# Antibody replacements on the BAH domain of Arabidopsis DNA (cytosine-5)-methyltransferase 3

The surface this antibody Fv covers has a hydrophobic patch formed by several strands, a scattering of acidic side chains, and a loop that offers a valine and accessible backbone. It belongs to the BAH domain of DNA (cytosine-5)-methyltransferase 3 from Arabidopsis thaliana.

Target sequence: RKMDVGGAVILEVDDQGETPLIYFVEYMFESSDNSKKLHGKLLQRGSETVLGTAANERELFLTNECLTVQLKDIKGTVSFEIRSRPWGHQYKKEHMAADKLDRARAEERKAKDLPIEYYCKSLYSPEKGGFFSLP

Starting Fv: VH: QVQLVQSGAEVKKPGASVKVSCKGSGYNFIFYSIHWVRQAPGQRLEWIGEIDSHSGKTYYNQKFKGRVTLTVDISASTAYMELSSLRSEDTAVYYCARRRRGSGLLLRLSVWGQGTLVTVSS VL: DVVMTQSPLSLPVTPGEPASISCRSSQSLLYGNRHNLPNWYLQKPGQSPQLLIYGASNRASGVPDRFSGSGSGTDFTLKISRVEAEDVGVYYCMQYFQKPYTFGQGTKVEIK

The predicted pose of the binder on its target:
């Protein structure tokens, strides 16, 4: 319903207990047969990377695993935002305080069984050796 | 409900080619890659290669030295393995298995086809 | 290629008793100082392989908790805490640390 370029959508839900596949919406278009489509990039879950159980379940990683689907095939939307990392990394007190508040909000939401609010800070490319800055 | 159904057994002469099909049902084919594995009588399992069902990108075991070709037909939800220049040692049961996208480092081949016996004899 | 070596190759067992299968790789399967990349499969008589354990120690969906995997680096073990009649078949370890992916020789588990 809240599907925009730069948002995230669920494209596959597996009844066999796998977590849903979530894709970043890179662009949308209408094909020559008037069907409406999106081009998406897989948002990789950190638990399935070298991070394993240390991964934050809210953090997704942008990949170059692309696909195109019809808009009618979208299974749902998720709360998602791109988060820029500031240069000079973690030295500003305001960034540390904001991170602490963000973690507290996420913990409160989890205690209330509210939907996960996902975010992305990094690319994931196992072919290129792991994790990289967003372009 | 989720299954991979392979084509039937084949008998071939040395030098011929075989094309084995693997049709997926009960799931959305483009969210999975297909791996191919064979097992000669009394021998261990042997990985042949994999194909991404959406992009068609392939990786092959170099042991087959260009004799194997993997393809997909998305509209038919079917993967194919073609093995050419058959030899008697290619006699084996050939399996397909799927891998879900987003599984990262960890390979989970949890759904397998029933297998296709290919017999190569003079 | 990474060589996977299983022992024993034949394992007769009594129902209700434990069983243990070893698998050794010719090089470390530990990726990123965190993830071991072998799997265990069971091939029951006349059937396709089925995934039991992935990443050395994670049970696949639907696999009973009597199956457990352990090990790191080059040495890995599959244990069955109490063998049942339905557990007969050939067990294979597999590495996916590097291509081509390779399997062990198999361990045939059967009831005495």

Numbering runs sequentially along each chain, without an antibody scheme. Binder residues carry VH or VL, and unlabelled residues are the target's. All structures, and all verdicts on whether binding rises, falls or holds, are computed rather than measured.

At the start, VH Phe31 lies on the strand patch, CDR-H3 arginines pair with Glu18, Glu48 and Glu65, and CDR-L1 meets the loop around Val50. Each candidate is built on the template, the best design so far, and compared with it.

## VH tyrosine 32 to lysine

VH Tyr32, in CDR-H1, only grazes Glu12 and Asp14. With lysine there, the candidate is predicted to bind worse.

The lysine forms a salt bridge with Glu12, but VH Arg108 loses its own with Glu18, and VL Arg34 its hydrogen bond to Leu51. The new ion pair may not repay those losses.

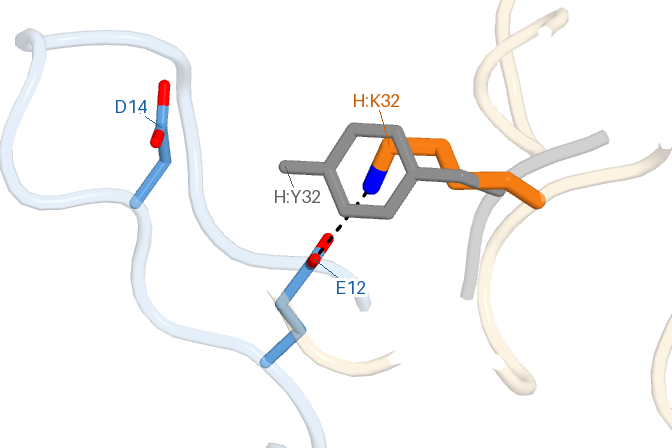
VH tyrosine 32 to lysine near Glu12 and Asp14, with the old side chain gray, the new one orange and target residues blue. Each close-up shows one of several predicted models, with close polar atoms joined by dashes; a bond that most other predictions lack is treated as absent in the text.

## VH histidine 54 to tyrosine, VL arginine 34 to valine

VH His54, in CDR-H2, rests against Leu67, while VL Arg34, in CDR-L1, leans on Leu51 and hydrogen-bonds to its backbone. This candidate is predicted to bind better and becomes the template.

The tyrosine keeps Leu67 and reaches the backbone of Thr68 with a hydrogen bond. The valine trades Leu51 for Val50, a natural nonpolar partner. Either replacement, or both, could account for the gain.

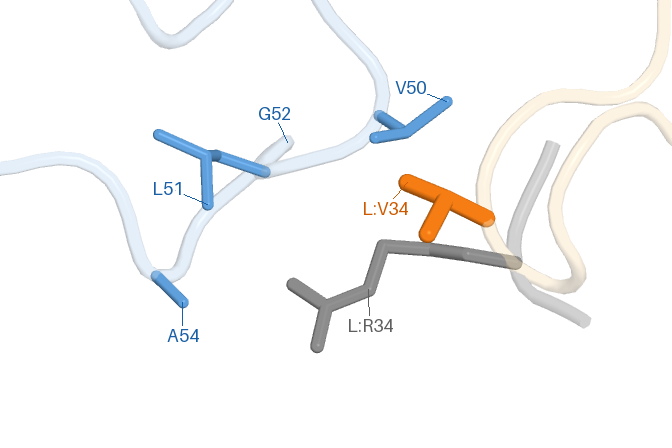
VL arginine 34 to valine, beside target Val50, Leu51 and Gly52.

## VH serine 33 to tyrosine, VL glycine 32 to serine

VH Ser33 has no lasting contact with the target, and VL Gly32 just brushes Val50. Predicted binding is better with the two replacements, so both join the template.

VH Tyr33 hydrogen-bonds to Glu65, and VL Ser32 settles against Val50. Elsewhere, Asp15 gains contact with VH Val2 and a salt bridge with VH Arg98. The larger residues probably span gaps, though their contributions cannot be separated.

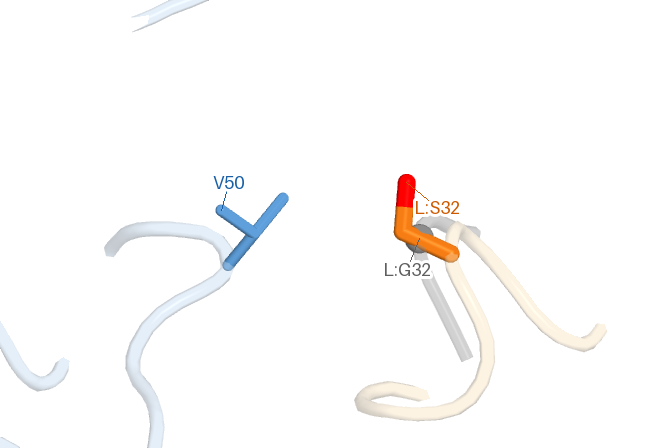
VL glycine 32 to serine, next to target Val50.

## VH leucine 105 to tyrosine, VH arginine 108 to asparagine

In CDR-H3, VH Leu105 covers Thr49 and Val50 and shares a main-chain hydrogen bond with Glu48, while VH Arg108 bridges Glu18 and Glu48. The pair of replacements is predicted to bind worse.

The tyrosine lies against Glu48 and Thr49 without the main-chain bond, and the short, neutral asparagine finds no stable partner. A looser hold around Glu48 is a plausible cause, as is the loss of the Asp15 contacts.

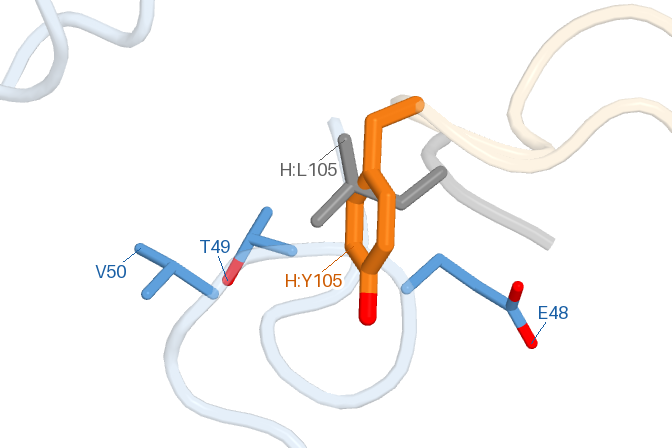
VH leucine 105 to tyrosine, with target Glu48, Thr49 and Val50.

## VH phenylalanine 31 to methionine, VH leucine 105 to tyrosine

VH Phe31 touches Leu11, Glu12, Leu21, Tyr23 and Leu67, and VH Leu105 runs along Glu48 to Val50. Predicted binding is about the same, and the template stays.

Flexible methionine reaches the same residues as the ring. The tyrosine abandons the leucine's contacts for Pro126, which suggests that those contacts are dispensable, at least in this pairing.

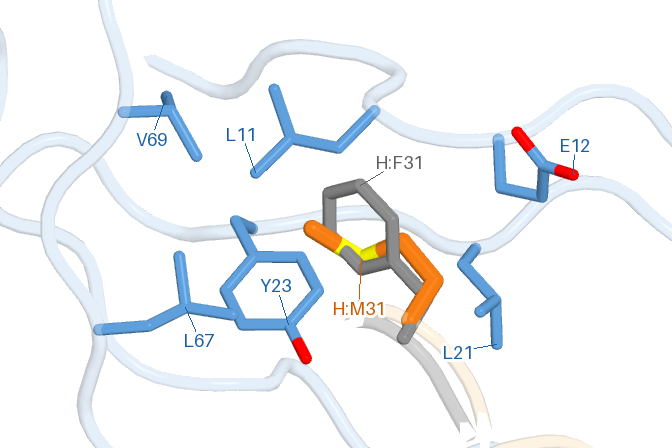
VH phenylalanine 31 to methionine, among target Leu11, Glu12, Leu21, Tyr23 and Leu67.

## VH arginine 100 to tyrosine, VH leucine 106 to lysine

VH Arg100 pairs with Asp14, lies on Leu21 and hydrogen-bonds to the backbone of Glu12 and Thr19. VH Leu106 hardly reaches Glu48. The candidate is predicted to bind much like the template and is set aside.

The tyrosine spreads over Asp14, Glu18, Thr19 and Leu21, bonding to the backbone of the latter two, while the lysine stays peripheral. Ring packing and backbone bonds may make up for the salt bridge.

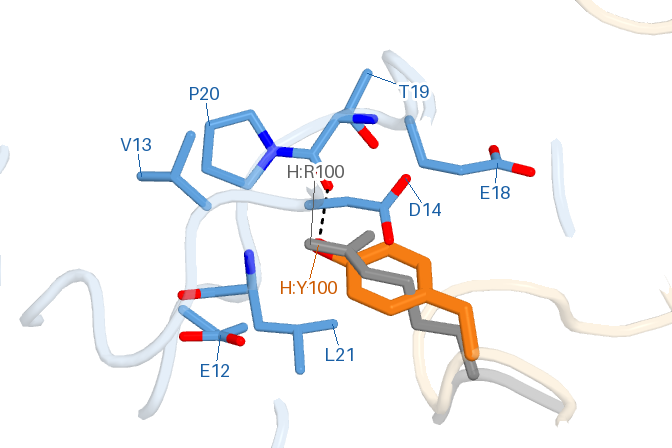
VH arginine 100 to tyrosine, with target Asp14, Glu18, Thr19 and Leu21.

## VH phenylalanine 31 to isoleucine, VH arginine 108 to tyrosine

VH Phe31 spans the strand patch, and VH Arg108 pairs with Glu18 and Glu48. Replacing both leaves predicted binding essentially unchanged, and neither is kept.

Isoleucine retains only Leu11 and Glu12, and the tyrosine turns to Gln16. New contacts from VH Tyr32 and VH Tyr54 may compensate, but the contacts do not fully explain why so much can be given up.

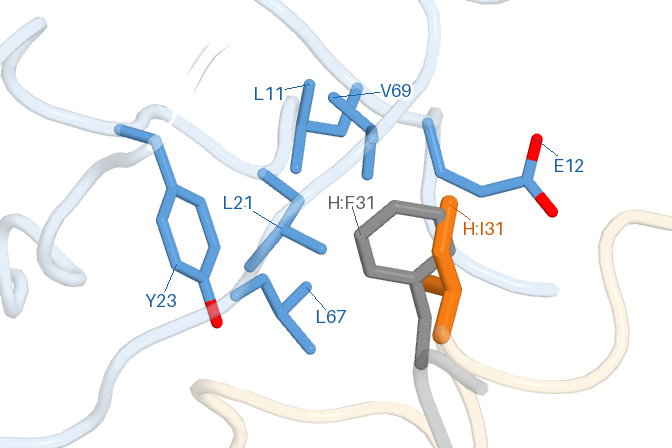
VH phenylalanine 31 to isoleucine, with target Leu11, Glu12, Leu21 and Tyr23.

## VH tyrosine 54 to threonine, VH serine 103 to lysine

VH Tyr54 holds Leu67 and the Thr68 backbone, whereas VH Ser103 merely skims Glu48. Here the prediction is for worse binding.

Threonine gives up both contacts and only approaches Cys66. The lysine bridges Glu18 and Glu48, but VH Arg108 loses its Glu18 salt bridge and VH Leu105 its main-chain bond. The cost could come from the missing ring, competition for the glutamates, or both.

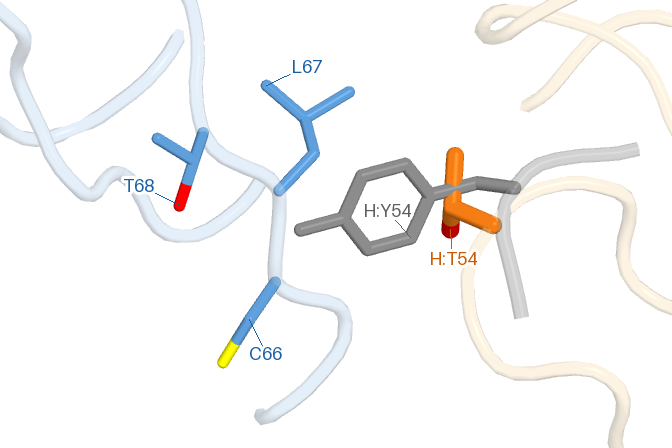
VH tyrosine 54 to threonine, beside target Cys66, Leu67 and Thr68.

## VL histidine 35 to threonine

VL His35 hydrogen-bonds to the backbone of Thr49. The threonine candidate is predicted to bind about equally well, so the histidine stays.

Threonine makes only glancing contact with Thr49 and Val50. Either the lost bond is worth little, or gains elsewhere, including a salt bridge from VH Lys57 to Glu127, offset it.

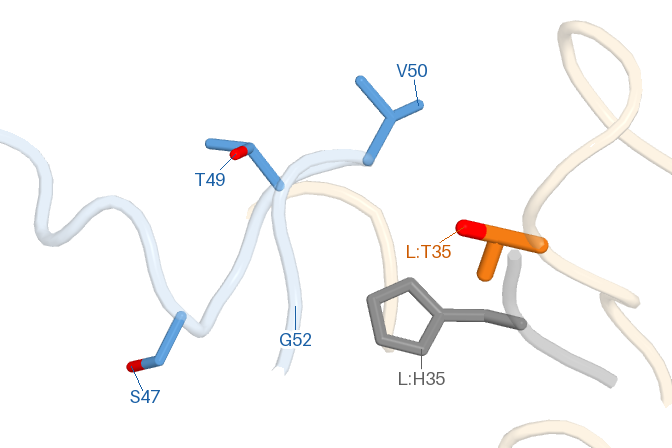
VL histidine 35 to threonine, near target Ser47, Thr49 and Val50.

## VH phenylalanine 31 to histidine, VH serine 103 to asparagine

VH Phe31 sits on the leucine-rich patch, and VH Ser103 at the fringe of Glu48. This candidate is predicted to bind worse.

Histidine keeps Leu11, Glu12 and Leu21 and bonds to the Leu11 backbone, but leaves Tyr23 and Leu67. The asparagine scarcely engages. A polar ring on a greasy surface is the likelier problem, though it is not tested alone.

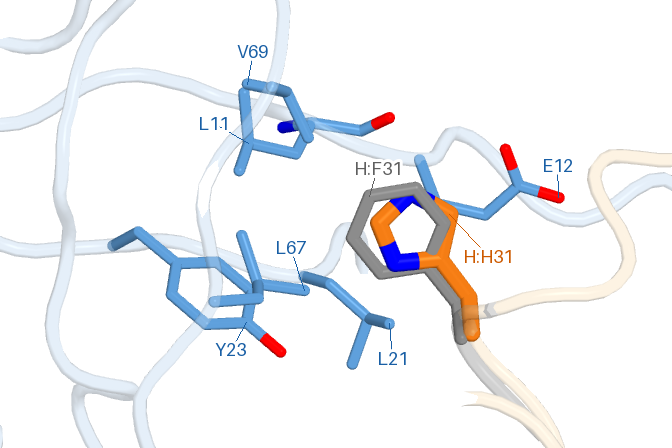
VH phenylalanine 31 to histidine, among target Leu11, Glu12, Leu21, Tyr23 and Leu67.

## VH arginine 100 to tyrosine

This replacement now comes alone, removing the arginine that contacts Asp14, Leu21 and the backbone of Glu12 and Thr19. Predicted binding holds level, and the template is retained.

The tyrosine again covers Leu21 and bonds to the backbone of Thr19 and Leu21. Both side chains supply packing and backbone hydrogen bonds, which seem to matter more here than charge.

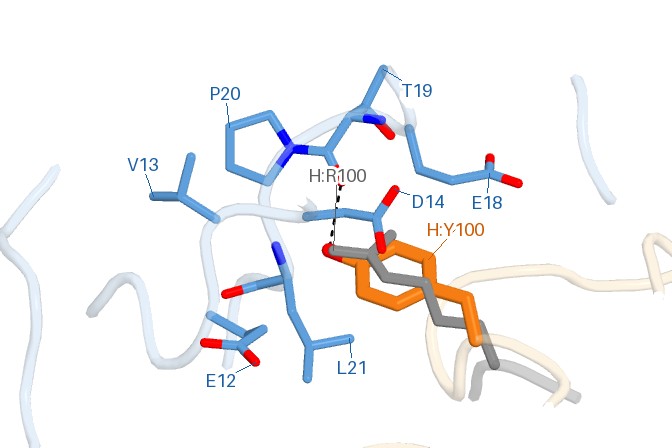
VH arginine 100 to tyrosine, with target Glu12, Asp14, Glu18, Thr19 and Leu21.

## VH arginine 101 to isoleucine, VH arginine 108 to asparagine

VH Arg101 forms a salt bridge with Glu65, as VH Arg108 does with Glu18 and Glu48. Without them, the Fv is predicted to bind worse.

Neither new residue takes a firm hold, and VH Tyr33 also loses its bond to Glu65. Removing two positive charges from an acidic site probably hurts, although the share of each is unknown.

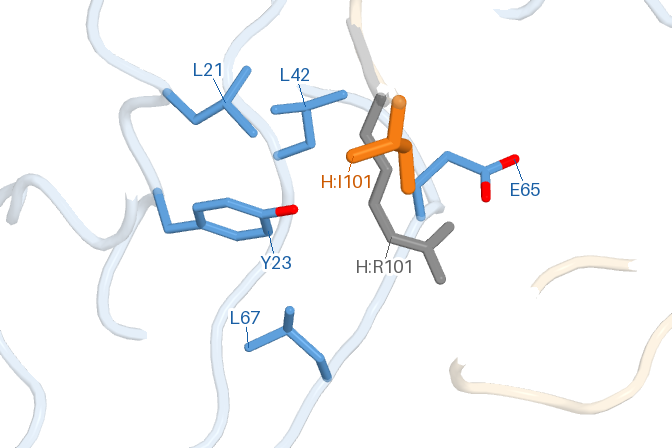
VH arginine 101 to isoleucine, near target Leu21, Tyr23, Leu42 and Glu65.

## VH phenylalanine 31 to leucine

The ring of VH Phe31 reaches from Leu11, Glu12 and Leu21 across to Tyr23 and Leu67. With leucine, the candidate is predicted to bind slightly better and becomes the template.

Leucine keeps Leu11, Glu12 and Leu21. Glu12 gains packing from VH Tyr32 and a salt bridge from VH Arg100, while some other contacts lapse. A compact nonpolar residue may let its neighbours settle without the polarity that histidine brings.

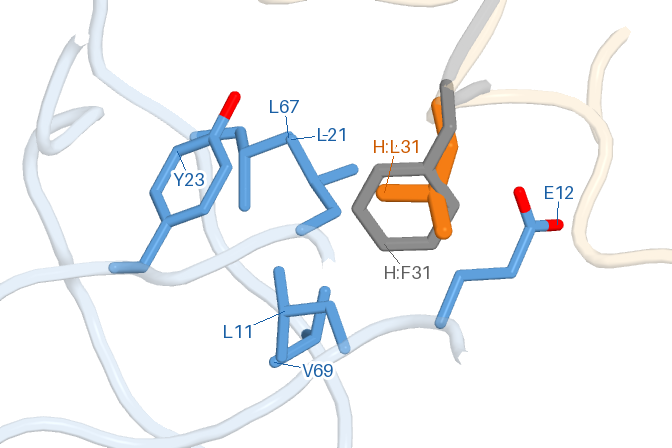
VH phenylalanine 31 to leucine, among target Leu11, Glu12, Leu21, Tyr23 and Leu67.

## VH serine 103 to asparagine, VH leucine 106 to phenylalanine

Both old residues make only faint contact with Glu48. No real change in binding is predicted, and the replacements are not kept.

The asparagine hydrogen-bonds to Glu18 and the phenylalanine lies against Glu48, but VH Arg108 lets go of Glu18. The interface appears to exchange contacts of similar worth.

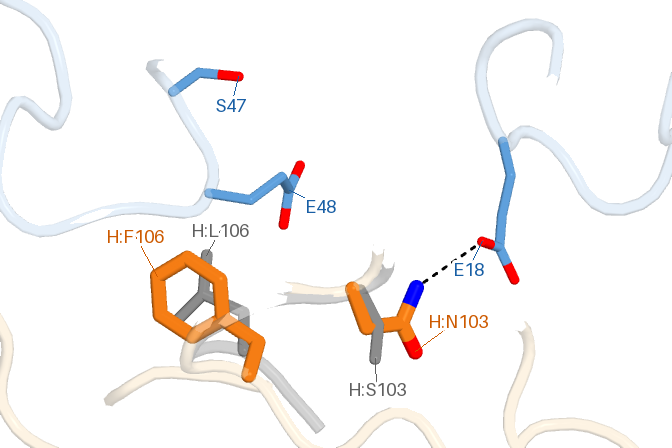
VH serine 103 to asparagine and VH leucine 106 to phenylalanine, with target Glu18, Ser47 and Glu48.

## The resulting Fv and what the target asks of it

The best design carries VH Leu31, VH Tyr33, VH Tyr54, VL Ser32 and VL Val34, and is predicted to bind far better than the start, with a confidently modelled interface.

Final Fv: VH: QVQLVQSGAEVKKPGASVKVSCKGSGYNFILYYIHWVRQAPGQRLEWIGEIDSYSGKTYYNQKFKGRVTLTVDISASTAYMELSSLRSEDTAVYYCARRRRGSGLLLRLSVWGQGTLVTVSS VL: DVVMTQSPLSLPVTPGEPASISCRSSQSLLYSNVHNLPNWYLQKPGQSPQLLIYGASNRASGVPDRFSGSGSGTDFTLKISRVEAEDVGVYYCMQYFQKPYTFGQGTKVEIK

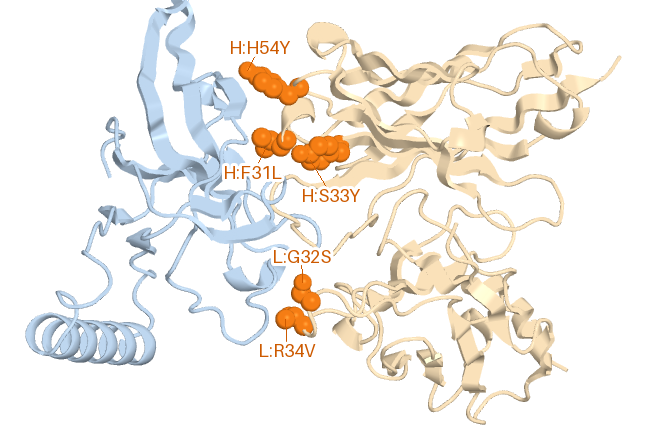
The whole final complex, with the target pale blue, the binder pale orange and side chains that differ from the start as orange spheres.

On the strands, the predictions favor a nonpolar residue at VH 31, leucine by a small margin, and tyrosines at VH 33 and VH 54 that reach Glu65 and the Thr68 backbone. Around Val50 they favor compact side chains at VL 32 and VL 34. Each tyrosine arrives with a VL replacement, so that evidence applies to pairs.

Across the acidic surface, they favor keeping VH Arg101 at Glu65 and VH Arg108 at Glu18 and Glu48, although tyrosine at VH 108 is tolerated in one pairing. VH 100 takes arginine or tyrosine, either of which covers Leu21 and bonds to the Thr19 backbone.

They argue against lysine at VH 32 and, on paired evidence only, against histidine at VH 31, threonine at VH 54, isoleucine at VH 101, lysine at VH 103 and asparagine at VH 108. Acidic as this site is, no candidate with an added lysine is predicted to bind better, so a new salt bridge has to be weighed against the contacts lost around it.